# Reading a nanobody interface with GDP-mannose pyrophosphatase

The target was a bacterial GDP-mannose pyrophosphatase.

Target sequence: MLEPWPRLDSKVRASYEVFRVREDRCRSPRTGQVHSFYVIESNPWVNVIPLTPEGRIVCVEQYRHGIEAVTLEIPGGVVDEADETPRQAARREMQEETGYDSAGLVDLGVVAPNPAILNNRCYTFLAPDARPVGGQHLDGTEEIAVTLVDPAEVPALIRSGRISHALVVAAFYLFDLWQRAR

Starting nanobody, numbered sequentially along the chain: QVQLVESGGGLVQAGGSLRLSCAASGFTSGIVSYAWFRRAPGKEREFVAAIIVRSGATFYTDSVKGRFTISRDHAKNTVSLQMNSLRPEDTAVYYCAARARLPGGGKRGSKTYWGQGTRVTVSA

The two are predicted to dock like this:
């Protein structure tokens, strides 16, 4: 049976606007040796699958600096207010990124984005009956473009790598599980 | 220096109108939304209205729909709250908020900035 490692010491090694890097000194329960582990501290994340009444998924495209590529994703972001729930953050991010709204978000599940180095969770929601609100917004802003996708195309988009963001793939798997359990 | 400065608060009789204004300055990257919140005596802060920059879409809490209008002036970097048909329960300190993307942070690097508040008192 694997055992937790005692954390002997912890200190912040770097702090940036959107995350911190923490060094933990931890003792192996098996060998007694002490090792350094580096943890990225981040606030909770959210993403949301907006589903229109016509059965289309409202996706976004944006340039991701980490892999230096444009990716096809679903709306999402960071829970960055102490009194904002993940559900509230997901609805707000959908509004800000796509101009769509939905009142009845459904919990699809929670995943660990990268449990080896990140201490946060990603909360995934379905937004049924998502509709555009306000003025025209599908012109695409310079930094985020809105694209409607047929759910039937998602498996092929994942297989080909057009959808490559791990948390987006996980969100669509959680969506499939939810649909099967209904 | 990022600043949000509210103005236009004051004392008004029930049924009256008031226009709040919020001047945003010092933002070097894109503001994605503006909002108004309020805190009544003895209560927690509550959402009043928001406007999404990308779409112009507006959202209101139920108790103010049809009476309050949020709007934005692109040229002056201001957001306003027109408050009509005021009621005593609208008495509160009103706070302007702006959410902005941080440079280099993408959609995961946004922050909410708050004003100091402006007091609105509605007499019966």
């Amino acid at each position: 049976m694997l055992e937790p490692w005692p954390r002997l010491d912890s200190k912040v090694r770097a702090s940036y606007e959107v995350f911190r890097v923490r060094e933990d000194r931890c003792r192996s329960p098996r060998t007694g040796q002490v090792h350094s582990f580096y943890v990225i501290e981040s606030n909770p994340w959210v993403n949301v699958i907006p589903l229109t009444p016509e059965g289309r998924i409202v996706c976004v495209e944006q340039y991701r600096h980490g892999i230096e590529a444009v990716t096809l994703e679903i709306p999402g972001g960071v829970v960055d207010e102490a009194d904002e729930t993940p559900r509230q953050a997901a609805r707000r991010e959908m509004q800000e990124e796509t101009g769509y709204d939905s009142a009845g978000l459904v919990d699809l599940g929670v995943v660990a984005p990268n449990p080896a180095i990140l201490n946060n969770r990603c909360y995934t929601f379905l937004a049924p009956d998502a509709r555009p609100v306000g003025g025209q917004h599908l012109d695409g802003t310079e930094e985020i473009a809105v694209t409607l996708v047929d759910p039937a195309e998602v498996p092929a988009l994942i297989r080909s790598g057009r959808i490559s963001h791990a948390l987006v793939v996980a969100a669509f798997y959680l969506f499939d599980l939810w649909q099967r359990a209904r | 220096q990022v600043q949000l400065v509210e103005s236009g608060g004051g004392l008004v009789q029930a049924g009256g109108s008031l226009r709040l204004s919020c001047a945003a300055s010092g933002f070097t990257s894109g503001i994605v939304s503006y909002a108004w919140f309020r805190r009544a005596p003895g209560k927690e802060r509550e959402f009043v209205a928001a406007i999404i920059v990308r779409s112009g879409a507006t959202f209101y809490t139920d108790s103010v729909k049809g009476r309050f209008t949020i709007s934005r002036d692109h040229a002056k970097n201001t957001v306003s709250l027109q408050m009509n048909s005021l009621r005593p329960e609208d008495t509160a300190v009103y706070y302007c908020a702006a959410r902005a993307r941080l440079p280099g942070g993408g959609k995961r690097g946004s922050k909410t900035y708050w004003g100091q508040g402006t007091r609105v008192t509605v007499s019966a």

Plausible as they may seem, the structures and binding effects described here were all computed, not measured.

## CDR1 and CDR2 around the target's E96 helix

The first mutant, V32Y, was predicted to bind far worse than the starting design, which served as the initial baseline. V32, in the binder's CDR1, only grazed E96 on a target helix, and with tyrosine there the nanobody could not be placed reliably. A light contact need not mean spare room: the ring may have crowded the helix or disturbed its own loop.

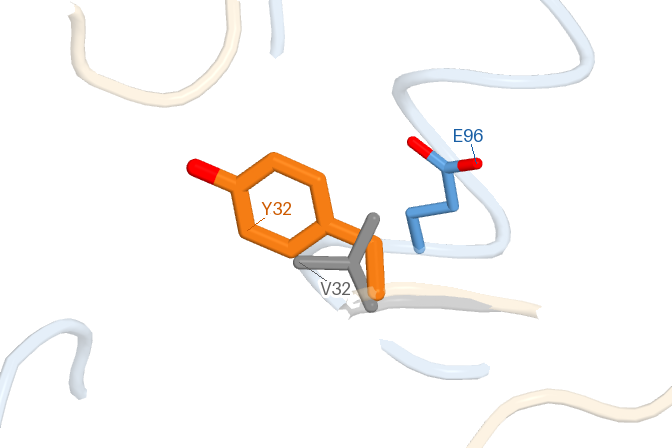
V32Y overlaid on the baseline pose near target E96, with the old side chain in gray, the new one in orange and target residues in blue. Each close-up shows one of several predicted models, with close polar atoms joined by dashes; the text goes by what most predictions agree on, which may be fewer bonds.

Once S33D was made at the next CDR1 position, the modelled interaction was severely undermined. The serine had rested against target E96 and hydrogen-bonded to it, whereas the mutant had no dependable pose. A hydroxyl can donate a hydrogen bond to a carboxylate, so aspartate probably replaced that attraction with repulsion between two acids.

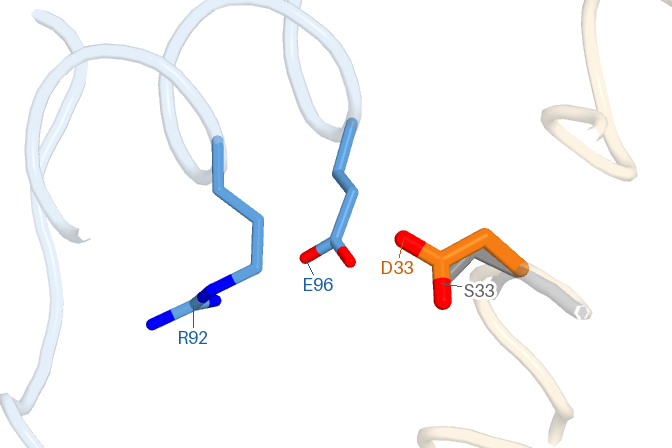
S33D overlaid on the baseline pose, with target R92 and E96.

For S55E, in CDR2, the computed verdict on binding was unfavorable. S55 had made a backbone-to-backbone hydrogen bond with target G135, and the mutant's placement was uncertain. Glutamate has the same backbone groups, which suggests that its longer, charged side chain was hard to accommodate where the chains ran so close.

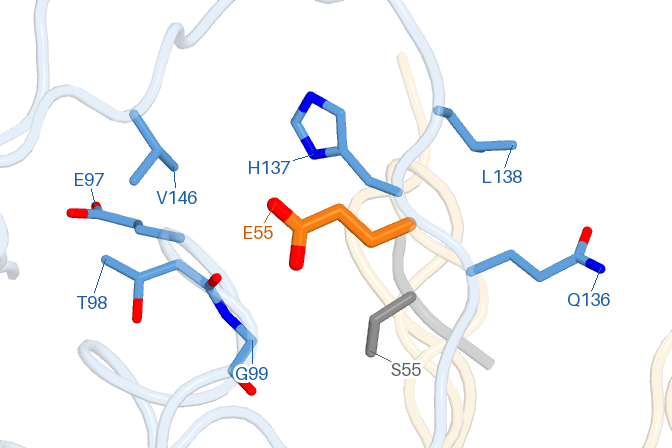
S55E among target residues including T98, G99, Q136 and H137.

With I52T, also in CDR2, affinity was expected to stay about where it was. Threonine lay against target Q95 and E96 just as isoleucine had, while the binder's R54 traded a hydrogen bond to target T141 for contact with T98. Isoleucine and threonine both branch at the beta carbon, which may have preserved the fit. The mutation was not kept.

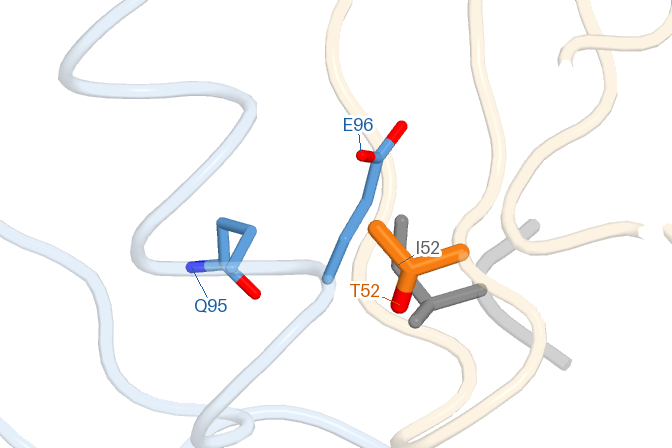
I52T beside target Q95 and E96.

## CDR3 and the charged residues facing it

The R99Y mutant bound far worse in the prediction. R99, in the binder's CDR3, had formed salt bridges with target D80 and E96, despite lying against the target's similarly charged R92. Tyrosine yielded no trustworthy pose. Any relief from that repulsion was apparently small beside the cost of losing the salt bridges.

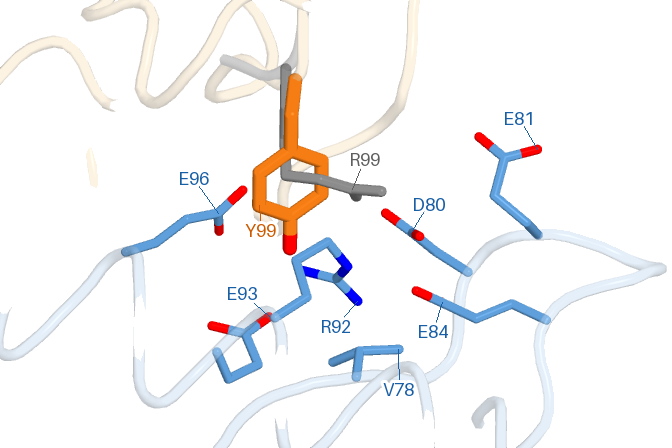
R99Y overlaid on the baseline pose, with target residues including D80, R92 and E96.

Once R108P was introduced further along CDR3, the predicted interaction was strengthened. Arginine had leaned on the target's strand residues W45 and V78, but its charge sat near target R64. Proline only brushed target V18, G77 and V78, and elsewhere the binder's R54 gained a salt bridge with target E142. Removing a repulsive charge that had no salt bridge to offset it may have helped, as may stiffening the loop. This mutant became the baseline.

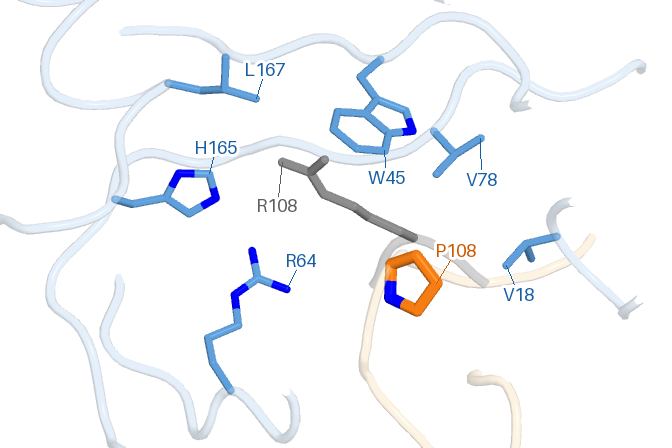
R108P with target residues including V18, W45, R64 and V78.

For T112H, late in CDR3, the predicted verdict was unfavorable. Threonine had hydrogen-bonded to target D80 through both backbone and side chain while resting on A82. Histidine kept only a glancing contact with D80. The short hydroxyl side chain seemed to suit this target loop better than a ring, and new salt bridges from the binder's R101 did not compensate.

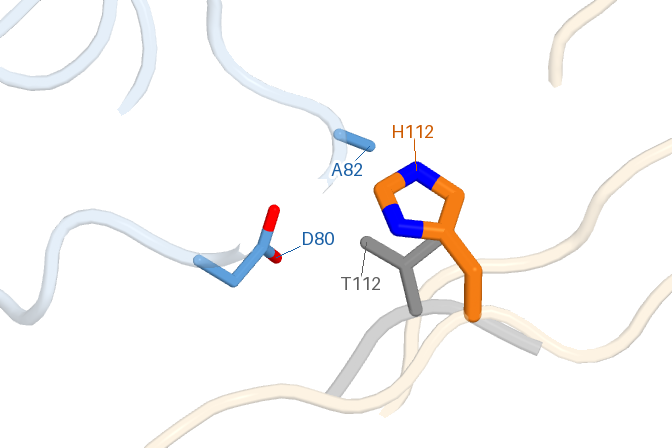
T112H beside target D80 and A82.

With Y113A at the neighboring position, affinity was expected to decrease. The tyrosine had merely skimmed target E17, and alanine made no lasting contact. However, the binder's T112 also lost its backbone hydrogen bond to target D80, so the ring may have mattered mainly by holding this stretch of CDR3 in shape.

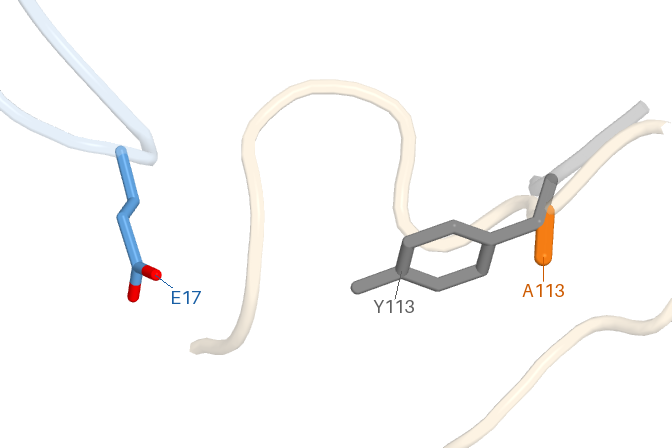
Y113A near target E17.

## CDR2 beside the target's G135 loop

The S55P mutant was modelled as binding worse than the baseline. The backbone hydrogen bond to target G135 disappeared, leaving faint contacts with target G99, V133 and Q136. Proline lacks an amide hydrogen and restricts backbone angles, either of which could have broken the pairing. Together with S55E, this suggested a need for a small residue that lets the backbones meet.

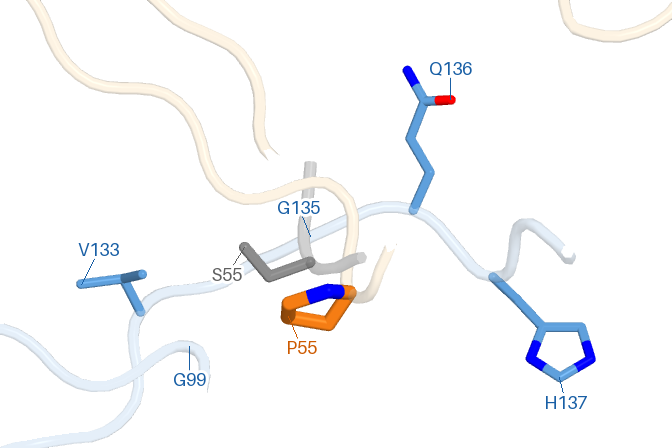
S55P with target G99, V133, G135, Q136 and H137.

## CDR3 near the target's strands

Once K107Y was made in CDR3, the computed interaction grew stronger. In the baseline, lysine had formed a salt bridge with target E97 and a hydrogen bond from its backbone to target R64. Tyrosine instead nestled against target W45, G76, G77, H165 and L167, hydrogen-bonding to N47 and the backbone of V46. A broad ring tipped with a hydroxyl plausibly suited this partly nonpolar patch. Target E97 also gained contacts with the binder's R54. K107Y joined R108P in the baseline.

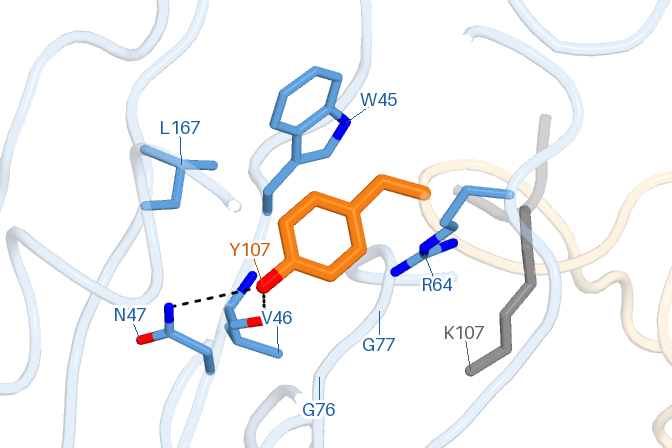
K107Y, with the previous binder overlaid on the new pose, among target residues including W45, V46, N47 and L167.

## CDR1 and CDR2 along the acidic surface

For G30S, in CDR1, the predicted verdict was neutral. Neither glycine nor serine touched the target consistently, and elsewhere the binder's R101 exchanged one acidic target partner, E97, for another, E143. A small addition seemed to be tolerated here without benefit, and the baseline kept glycine.

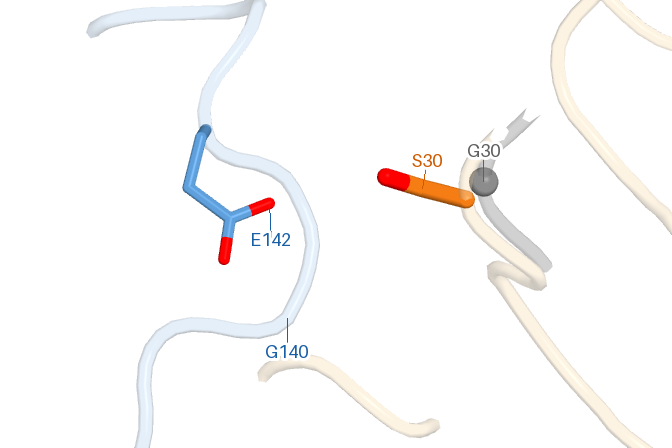
G30S with target G140 and E142.

With I52L, in CDR2, affinity was predicted to fall sharply. Leucine still lay against target Q95 and E96, so its direct contacts did not explain the drop. Nearby, though, the binder's R54 lost its hydrogen bonds to the backbones of target E97 and L138. Leucine branches one carbon further out than isoleucine or the tolerated threonine, and that shape may have displaced the loop.

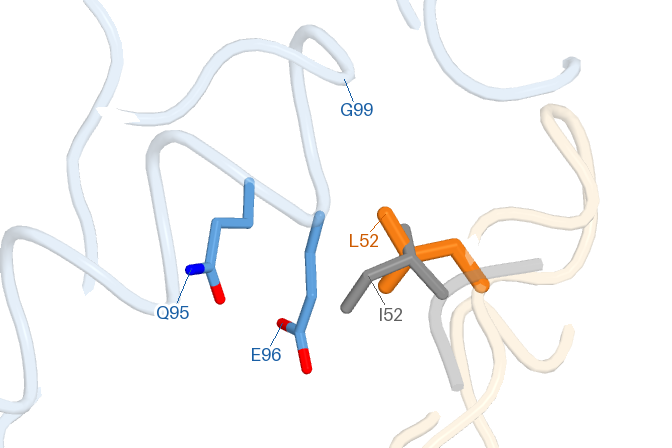
I52L beside target Q95, E96 and G99.

The V32H mutant, in CDR1, was computed to bind far worse. Valine sat against target E96 in this baseline, while histidine left the complex without a reliable arrangement. Both rings tried at this position had now fared badly, pointing to a space suited to a compact side chain.

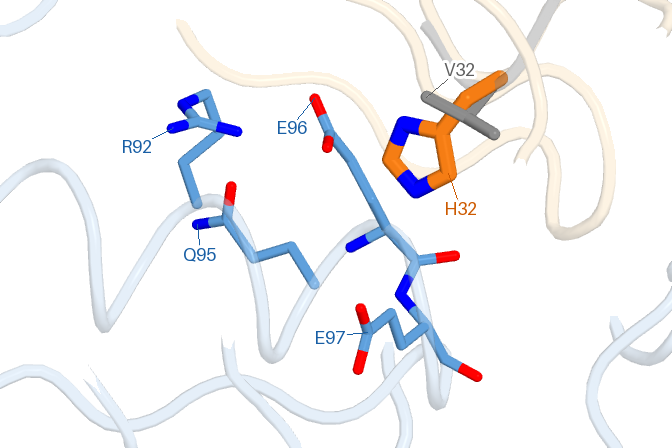
V32H overlaid on the baseline pose, with target R92, Q95, E96 and E97.

## CDR3 and CDR2 on either side of the helix

Once R99S was made in CDR3, the predicted interaction was greatly weakened. Arginine had bridged the charges of target D80 and E96 and lain along R92, whereas serine managed only a hydrogen bond to E96. A short, neutral donor was apparently no substitute for a long, charged side chain that reached both acids.

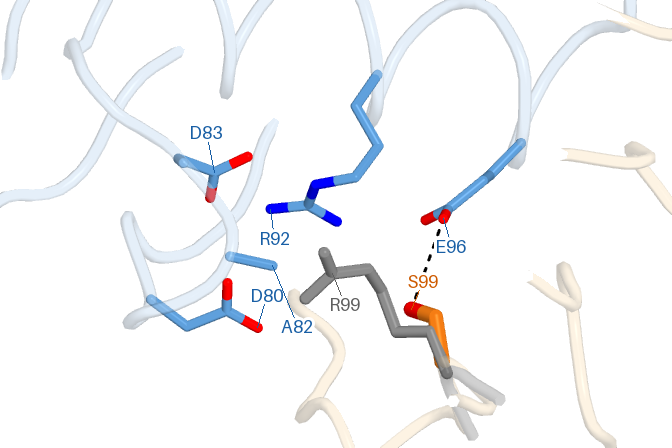
R99S with target D80, A82, D83, R92 and E96.

For R54N, in CDR2, the modelled verdict was unfavorable. Arginine had hydrogen-bonded to the target backbone at E97, L138 and I144, touched T98 and formed a salt bridge with E142. Asparagine replaced all this with a hydrogen bond to the backbone of target G140. It presumably lacked the reach and charge to link the helix to the adjacent loop.

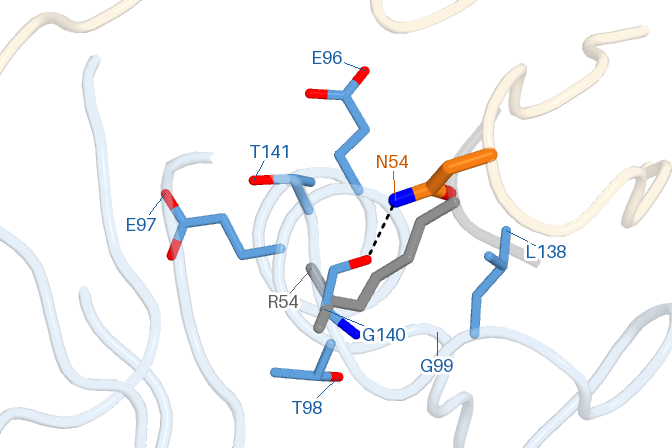
R54N among target residues including E97, T98, L138 and G140.

With R99N, back in CDR3, affinity was expected to drop steeply. Where arginine had paired with target D80 and E96, asparagine gave no convincing pose. Tyrosine, serine and asparagine differ widely in size but are all neutral, making the lost positive charge the simplest shared explanation.

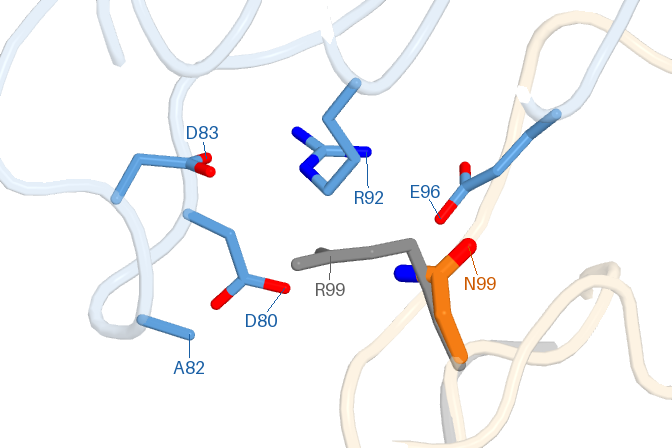
R99N overlaid on the baseline pose, with target residues including D80, R92 and E96.

The F59Y mutant, in CDR2, was predicted to bind better. Phenylalanine had rested on target Q95 and D101, and tyrosine kept both contacts while adding a hydrogen bond to D101. The likely advantage was a donor placed beside a carboxylate at no cost to the ring's fit. More distant changes may have contributed, since the binder's L102 gained contact with target V18 and its Y113 hydrogen-bonded to target E17. The mutation was kept.

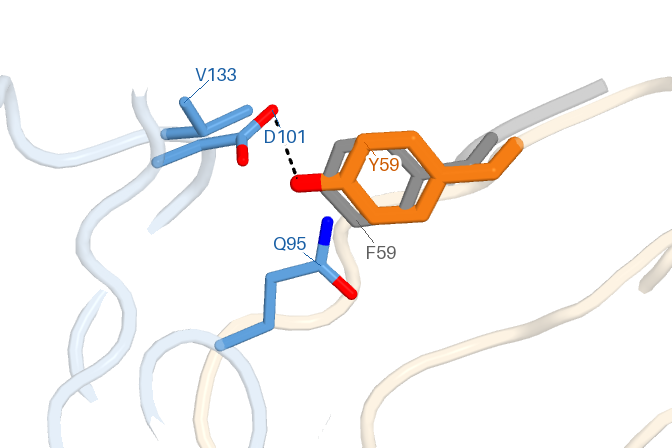
F59Y with target Q95, D101 and V133.

## The interface as a whole

The best design carried F59Y, K107Y and R108P. Its interface was modelled with confidence, and it was predicted to bind far better than the starting nanobody.

Final sequence: QVQLVESGGGLVQAGGSLRLSCAASGFTSGIVSYAWFRRAPGKEREFVAAIIVRSGATYYTDSVKGRFTISRDHAKNTVSLQMNSLRPEDTAVYYCAARARLPGGGYPGSKTYWGQGTRVTVSA

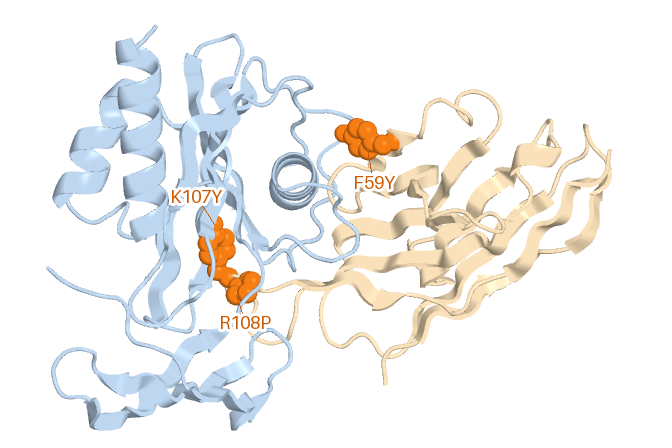
The final complex, with the target in pale blue, the binder in pale orange and the side chains changed by F59Y, K107Y and R108P as orange spheres.

The predictions favored a binder that met the target's acids with positive charges and hydrogen-bond donors. Arginine at binder position 99 was central, pairing with target D80, E93 and E96 in the final complex, while arginine at 54 reached the target backbone at E97 and I144. Hydroxyl-bearing residues suited binder positions 33, 59 and 112, opposite target E96, D101 and D80 respectively.

Toward the target's W45 and R64, the preference ran the other way, with tyrosine and proline favored over positive residues at binder positions 107 and 108. The tyrosine's exact contacts were less certain, because in the final complex it lay against target R64 and H165 without its earlier hydrogen bonds.

Elsewhere the predictions favored keeping the binder's shape: compact valine at 32, a beta-branched residue at 52, serine at 55 for backbone pairing, and tyrosine at 113. The changes to avoid were rings at 32 or 112, an acid at 33 or 55, leucine at 52, proline at 55, alanine at 113, and neutral replacements for the arginines at 54 and especially 99.